Sequence edits in a minibinder against a dTTP/UTP pyrophosphatase

The target was the dTTP/UTP pyrophosphatase of Alkaliphilus metalliredigens.

Target sequence: MERLILASNSPRRKEILQNLHVKFDIIVSDVDEVFNEKDHPAKIVETLAYLKAEDVANRIDRDAIIIGADTIVVKNGIIGKPKNKQDARDILRTLSGDVHEVITGIVVLDTSSGYTVIDHVVTEVYMKKITDEEIERYIATGEPMDKAGAYGIQGRAAVFVEKIVGDYYNVVGLPICKLGEVLHKHFHINLL

Starting binder sequence: REPAEPPPDDEPGELVHVVAFYIDPETGEYVREVRYYRTADGPDAVPRFPPGADVFHRSRFRR

In silico complex, binder last:
Amino acid sequence: MERLILASNSPRRKEILQNLHVKFDIIVSDVDEVFNEKDHPAKIVETLAYLKAEDVANRIDRDAIIIGADTIVVKNGIIGKPKNKQDARDILRTLSGDVHEVITGIVVLDTSSGYTVIDHVVTEVYMKKITDEEIERYIATGEPMDKAGAYGIQGRAAVFVEKIVGDYYNVVGLPICKLGEVLHKHFHINLL
Amino acid sequence: REPAEPPPDDEPGELVHVVAFYIDPETGEYVREVRYYRTADGPDAVPRFPPGADVFHRSRFRR
């Protein structure tokens, strides 16, 4: 049985795989997540996902199938994690009453052969108009501060999301439908 | 589209995989590639990519 490793410290990505009852290990990558904000969004997420998987591959002493991922929020440019509470307000006002994209790069890397599959998934997210009072209450929960776009769809921001077009789990941080297809087709691993 | 499969690991020389991320200067499209070369084939075997490409060379991951 090939060893499956998630190269991520994201509790959300961990939870998605755990809910499938898949055996896997977590090894956190040690990669600076630095990118040029003017680069093509797909290039950014695929490069960073690759670097995370490669970093873990260089640190293990047994062969494994390594999953790397990186998620960004895009609206007229890339929207990262808020720097402070004021930045979180500004981000949420920007997303309010409009559509934005969530883009996740994935990499699956077999250390025994070097076989590497790289892809990305895009989901559109539609938010209702969010009042300033709602923004303040949401920021008070603390949820925005560690999330690209200053929100998480699985948590208390669920009340802000009117609809999505695309994979819900991509917005969470791991596009499990695409990942499952890649693992099955290219690595002969079945998640279900 | 289809990822390139690595060549058989039964020939002399270290196998290097190359992962590259770039914008095609002719089409403006984003391209990702996975290629392979053997060090024994000399420096002319090393793939080239457009200026500004992010390129990563990796020998075997085992250590």
């Amino acid at each position: 049985m090939e060893r499956l490793i998630l190269a991520s410290n994201s509790p959300r990505r961990k939870e998605i795989l755990q809910n499938l009852h898949v055996k896997f290990d977590i090894i956190v990558s040690d990669v600076d997540e630095v990118f040029n904000e003017k680069d093509h969004p797909a290039k950014i997420v695929e490069t960073l996902a690759y670097l995370k998987a490669e970093d873990v591959a260089n640190r293990i002493d047994r062969d494994a199938i390594i999953i790397g991922a990186d998620t960004i929020v895009v609206k007229n440019g890339i929207i990262g994690k808020p720097k402070n509470k004021q930045d979180a307000r500004d981000i949420l006002r920007t997303l309010s009453g409009d559509v934005h994209e969530v883009i996740t790069g994935i990499v699956v890397l077999d250390t025994s052969s070097g076989y590497t599959v790289i892809d990305h998934v895009v989901t559109e997210v539609y938010m209702k108009k969010i009042t300033d009072e709602e923004i303040e209450r949401y920021i008070a929960t603390g949820e925005p501060m560690d999330k690209a776009g200053a929100y998480g769809i699985q948590g208390r921001a669920a009340v802000f999301v009117e609809k999505i077009v695309g994979d819900y789990y991509n917005v969470v941080g791991l596009p499990i439908c695409k990942l499952g297809e890649v693992l099955h087709k290219h690595f002969h691993i079945n998640l279900l | 589209r289809e990822p390139a499969e690595p060549p058989p690991d039964d020939e002399p020389g270290e196998l290097v995989h190359v992962v590259a991320f770039y914008i095609d200067p002719e089409t403006g499209e984003y391209v990702r590639e996975v290629r392979y070369y053997r060090t024994a084939d000399g420096p002319d075997a090393v793939p080239r990519f457009p200026p500004g490409a992010d390129v990563f060379h990796r020998s075997r991951f085992r250590r």

All structures and binding outcomes reported here were predicted by computation, and none was measured.

Trial 1. The edit was Pro3 to Ser, in a binder loop where the proline rested against target Tyr115, Val117 and His186. The variant was about level by the score, so the starting design remained the parent sequence. Ser3 hydrogen-bonded to the backbone of target Thr116, which may have offset the lost ring contacts.

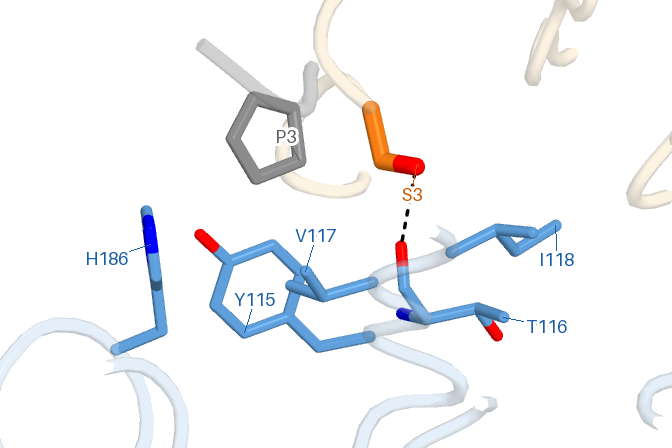
Pro3 to Ser, with the old side chain in gray, the new one in orange, and target residues, including Tyr115, Thr116, Val117 and His186, in blue. In every panel, a dashed line is a polar contact in that particular model; the text goes by what most predictions agree on, which may be fewer bonds.

Trial 2. His17 to Asp, in the binder's first strand, was paired with Val34 to Asn, in its second. His17 lay against target Gly114, while Val34 grazed target Thr116 and Ile118. Predicted binding was essentially unchanged, and neither edit was kept. Both new residues made only marginal contact near target Gly114, suggesting that they added little, although opposing effects could have cancelled.

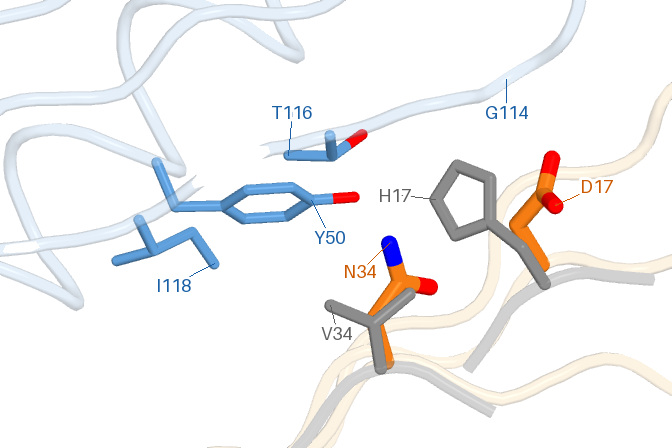
His17 to Asp and Val34 to Asn, with target Tyr50, Gly114, Thr116 and Ile118.

Trial 3. The edit His17 to Asn again replaced the ring lying against target Gly114. This design was superior by the score and became the parent sequence. Asn17 and binder Tyr36 both hydrogen-bonded to the backbone of target Gly114, and binder Arg60 to that of target Ser112. Glycine leaves its backbone accessible, and a compact, neutral side chain probably fitted there more easily than histidine.

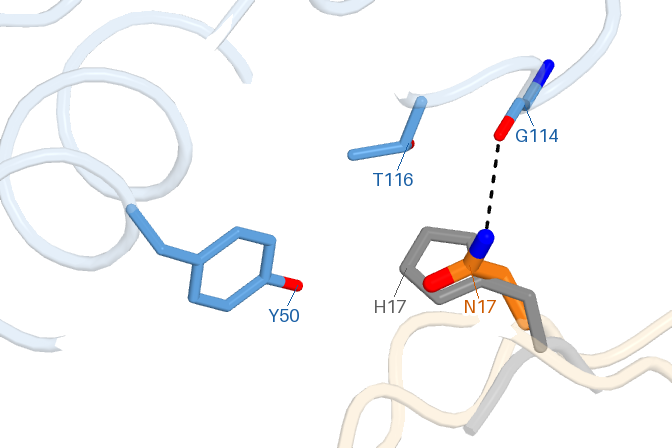
His17 to Asn, with target Tyr50, Gly114 and Thr116.

Trial 4. Val46 to Arg altered a binder loop residue that had no persistent contact with the target. The variant was expected to be a slightly stronger binder, and the edit was carried forward. Arg46 likewise found no lasting partner, and binder Tyr36 lost its hydrogen bond to target Gly114. The contacts did not explain the gain.

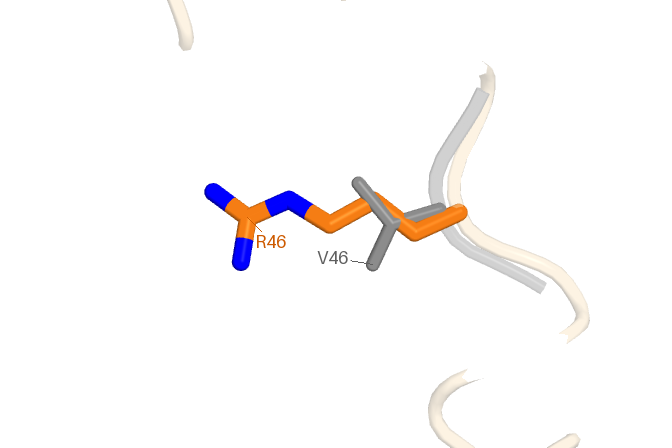
Val46 to Arg, with no target residue near enough to draw.

Trial 5. Asp44 to Ala removed a charge from the same binder loop, at another position without stable target contact. The result was inferior by the score, and Asp44 stayed. Ala44 did not engage the target either. Elsewhere, binder Arg58 gained a salt bridge to target Glu54, while binder Arg60 lost its hydrogen bonds to target Ser112 and Ser113. Any effect was presumably indirect, perhaps through the shape of the loop.

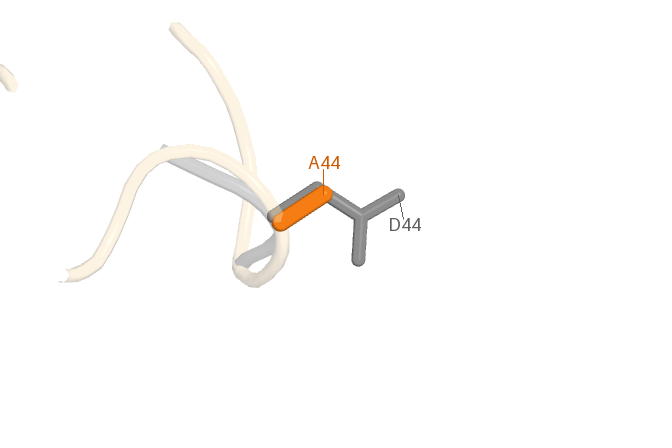
Asp44 to Ala, with no target residue within drawing range.

Trial 6. Val34 to Ile and Tyr36 to Phe were combined in the binder's second strand. Val34 contacted target Thr116, and Tyr36 only brushed target Gly114, Tyr115 and Thr116. Slightly inferior by the score, the pair was dropped. Ile34 reached target Thr116 and Ile118, and Phe36 met target Gly114, but binder Arg60 lost its hydrogen bond to target Ser113. Extra bulk or the missing tyrosine hydroxyl may have outweighed the added nonpolar contact.

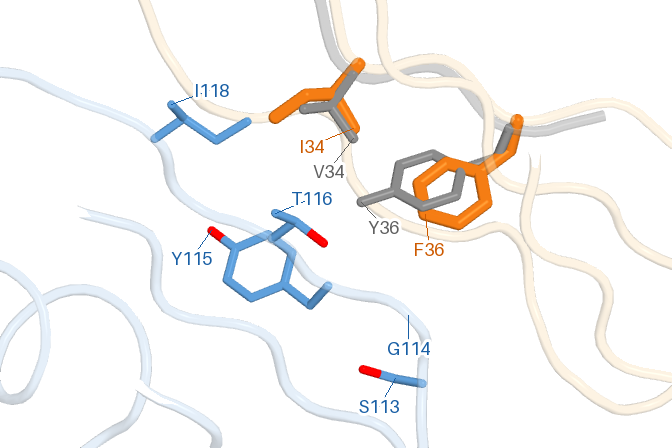
Val34 to Ile and Tyr36 to Phe, with target Gly114, Tyr115, Thr116 and Ile118.

Trial 7. Arg58 to Val replaced a residue of the binder's third strand that hydrogen-bonded to target Asn58. The variant was expected to be a weaker binder and was set aside. Val58 sat against target Glu54, and binder Arg60 lost its hydrogen bond to target Ser112. A short hydrocarbon side chain probably suited this polar stretch of helix less well than a long hydrogen-bond donor.

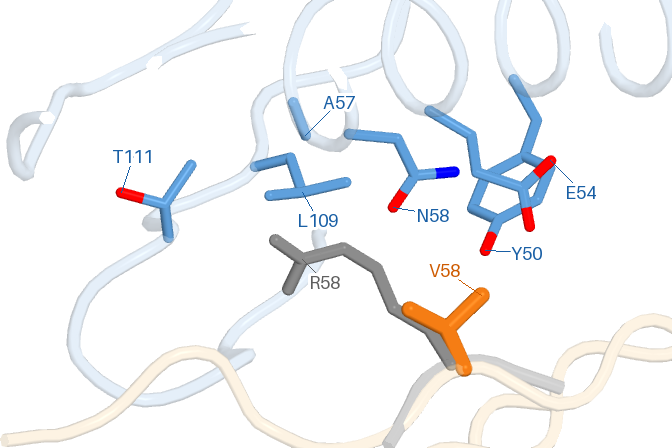
Arg58 to Val, with target residues including Tyr50, Glu54, Ala57 and Asn58.

Trial 8. Glu2 to Gln neutralized a binder loop residue that formed a salt bridge with target Lys185. By the score, the variant was comparable to the parent sequence, which was retained. Gln2 only skimmed target Lys185 and His186, but binder Arg1 gained a salt bridge to target Asp119 and a hydrogen bond to target His120. The terminus may have traded one polar anchor for another.

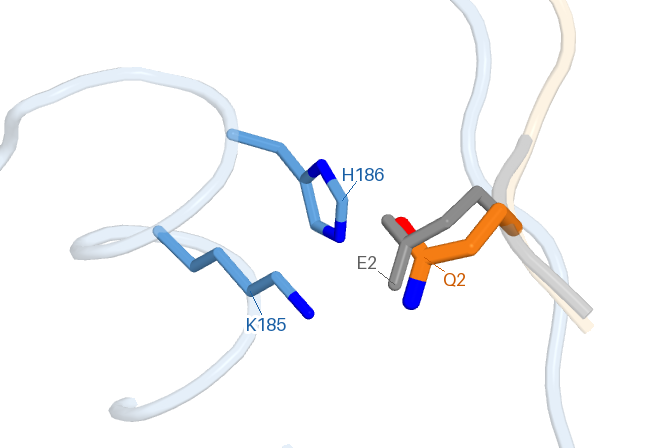
Glu2 to Gln, with target Lys185 and His186.

Trial 9. Pro3 to His changed the binder loop proline, which now leaned on target Val117 and His186. The design was inferior by the score and was discarded. His3 contacted target Val117 and Ile118 and hydrogen-bonded to the latter's backbone, while binder Glu2 lost its salt bridge to target Lys185. Since serine had been tolerated, the likelier cause was the bulkier ring disturbing the loop.

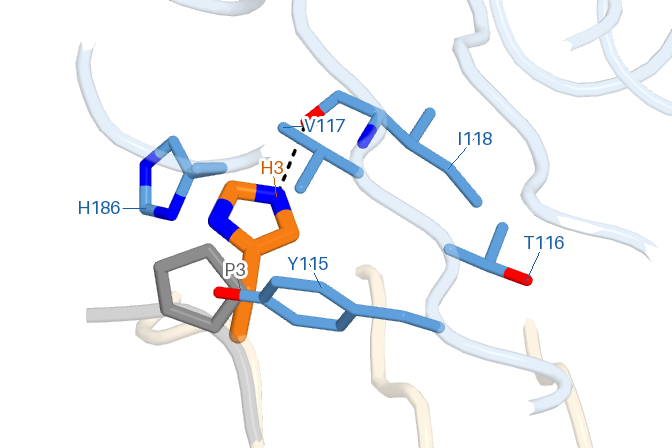
Pro3 to His, with target residues including Val117, Ile118 and His186.

Trial 10. His57 to Lys placed a positive charge in the binder's third strand, where histidine had only glancing contact with target Glu54. Binding was expected to be about as strong as before, and the edit was not adopted. Lys57 was similarly peripheral and formed no salt bridge with target Glu54, which may explain why the complementary charge brought no benefit.

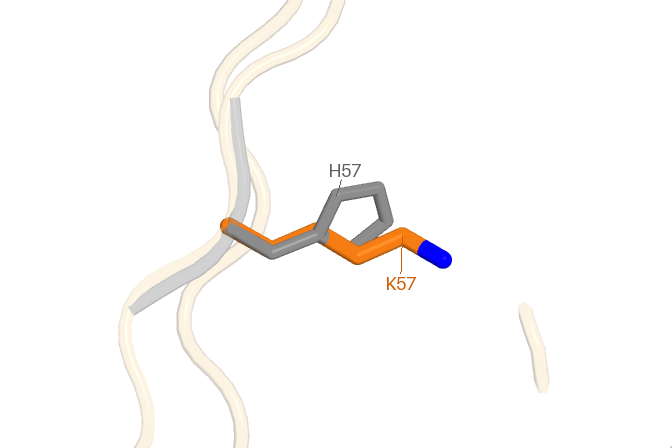
His57 to Lys, with no target residue close enough to show.

Trial 11. Asn17 to Ala trimmed the binder residue that touched target Gly114 and hydrogen-bonded to its backbone. The variant was roughly equal by the score, leaving the parent sequence in place. Ala17 scarcely reached target Gly114. Binder Tyr36 gained a hydrogen bond to target Thr116 and binder Arg58 a salt bridge to target Glu54, while binder Arg60 lost its backbone bonds. The asparagine's hydrogen bond therefore appeared replaceable.

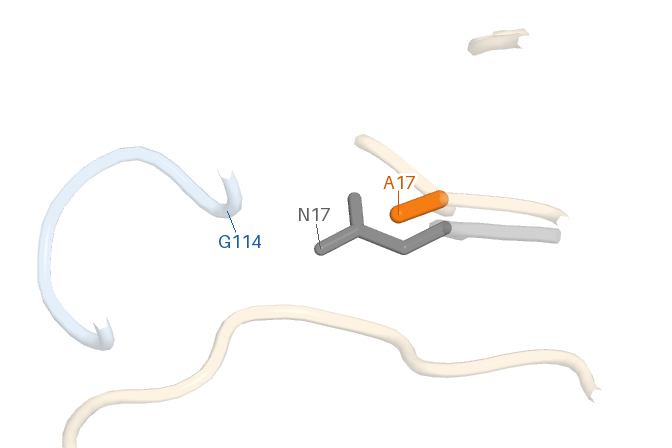
Asn17 to Ala, with target Gly114.

Trial 12. Asn17 to Val was combined with His57 to Glu, replacing the binder amide bonded to target Gly114 and the ring grazing target Glu54. The design was expected to be a stronger binder, and both edits entered the parent sequence. Val17 nestled against target Gly114, while Glu57 hardly touched target Glu54. Binder Tyr36 gained a hydrogen bond to the backbone of target Thr116, and binder Arg58 settled against target Ala57. Valine is compact and favors strands, which may have helped, but neither edit was tested alone.

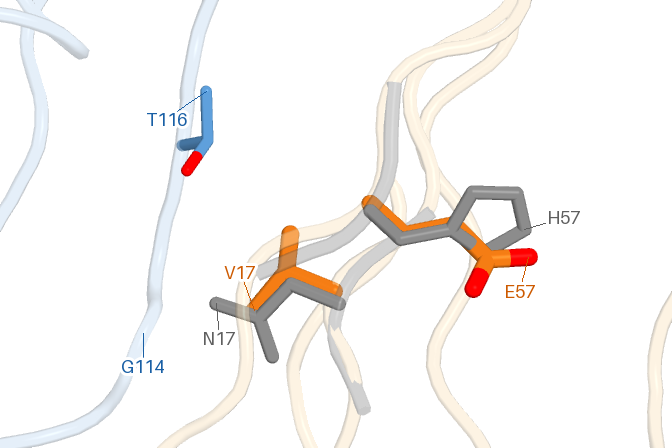
Asn17 to Val and His57 to Glu, with target Gly114 and Thr116.

Trial 13. The edits were Val17 to Arg and Tyr36 to Leu. Binder Val17 adjoined target Gly114, while Tyr36 lay against target Tyr115 and bonded to the backbone of target Thr116. The pair was inferior by the score and was not kept. Arg17 formed a salt bridge with target Glu54 and hydrogen bonds with target Tyr50, Gly114 and Thr116, but Leu36 had no lasting contact. The binder shifted, losing its hold on target Val117, Lys185 and His186. The long arginine, the missing tyrosine or both may have displaced it.

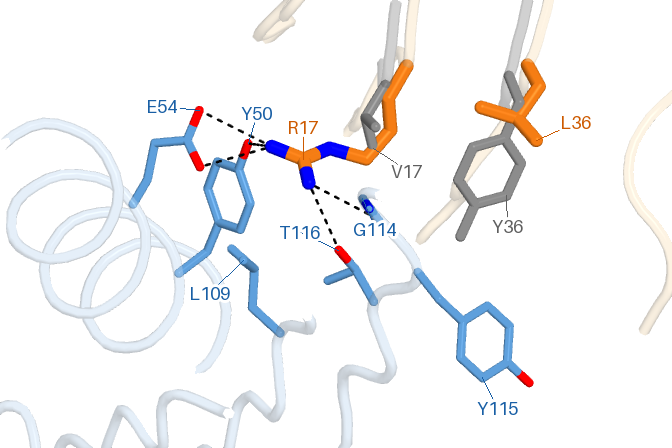
Val17 to Arg and Tyr36 to Leu, with target residues including Tyr50, Glu54, Gly114, Tyr115 and Thr116.

Trial 14. Val34 to Met lengthened a side chain in the binder's second strand that rested on target Ile118. A much weaker binder was expected, and the parent sequence stood. Met34 lay against target Tyr115 and Thr116 instead. Binder Tyr36 lost its hydrogen bond to target Thr116, and binder Glu5 and Pro6 lost contact with target Tyr115 and Ser113, respectively. Methionine probably crowded a site with little spare room.

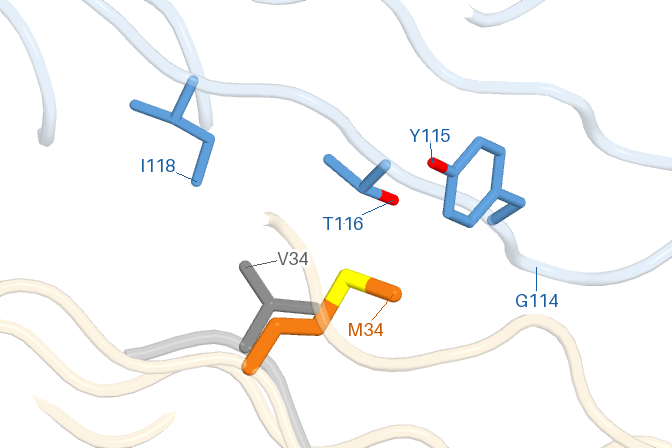
Val34 to Met, with target Gly114, Tyr115, Thr116 and Ile118.

The best design came from trial 12 and differed from the start by His17 to Val, Val46 to Arg and His57 to Glu. It was far superior to the starting design by the score, and its interface was predicted with confidence.

Final binder sequence: REPAEPPPDDEPGELVVVVAFYIDPETGEYVREVRYYRTADGPDARPRFPPGADVFERSRFRR

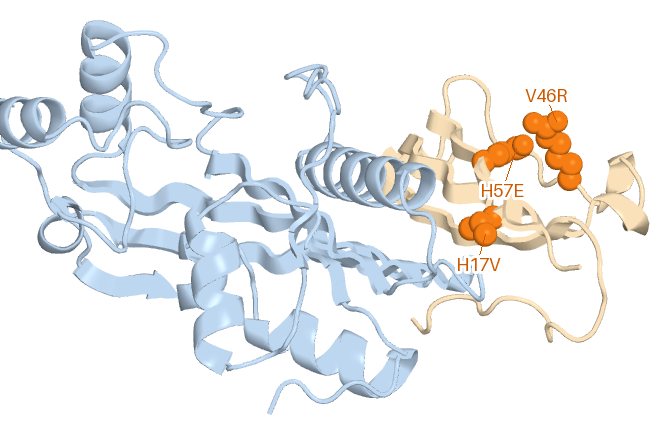
The final complex, with the target in pale blue, the binder in pale orange and side chains that differ from the start as orange spheres.

The predictions favored a binder covering both a target helix and the strand spanning target Gly114 to His120. Aromatic binder residues Phe21, Tyr30 and Phe56 covered the helix around target Lys43, Glu46, Thr47 and Tyr50. Salt bridges joined binder Arg32 to target Glu46 and Asp119, and binder Asp54 to target Lys43. These binder positions were never edited, so their importance was inferred from contacts alone.

Among the edited binder positions, the predictions favored compact residues such as valine at 17 and 34, a tyrosine at 36 able to bond to the target backbone, and a long polar side chain at 58. Away from the interface, they favored Asp44 and, slightly, Arg46. They disfavored histidine at 3, alanine at 44, valine at 58, arginine at 17 combined with leucine at 36, and above all methionine at 34.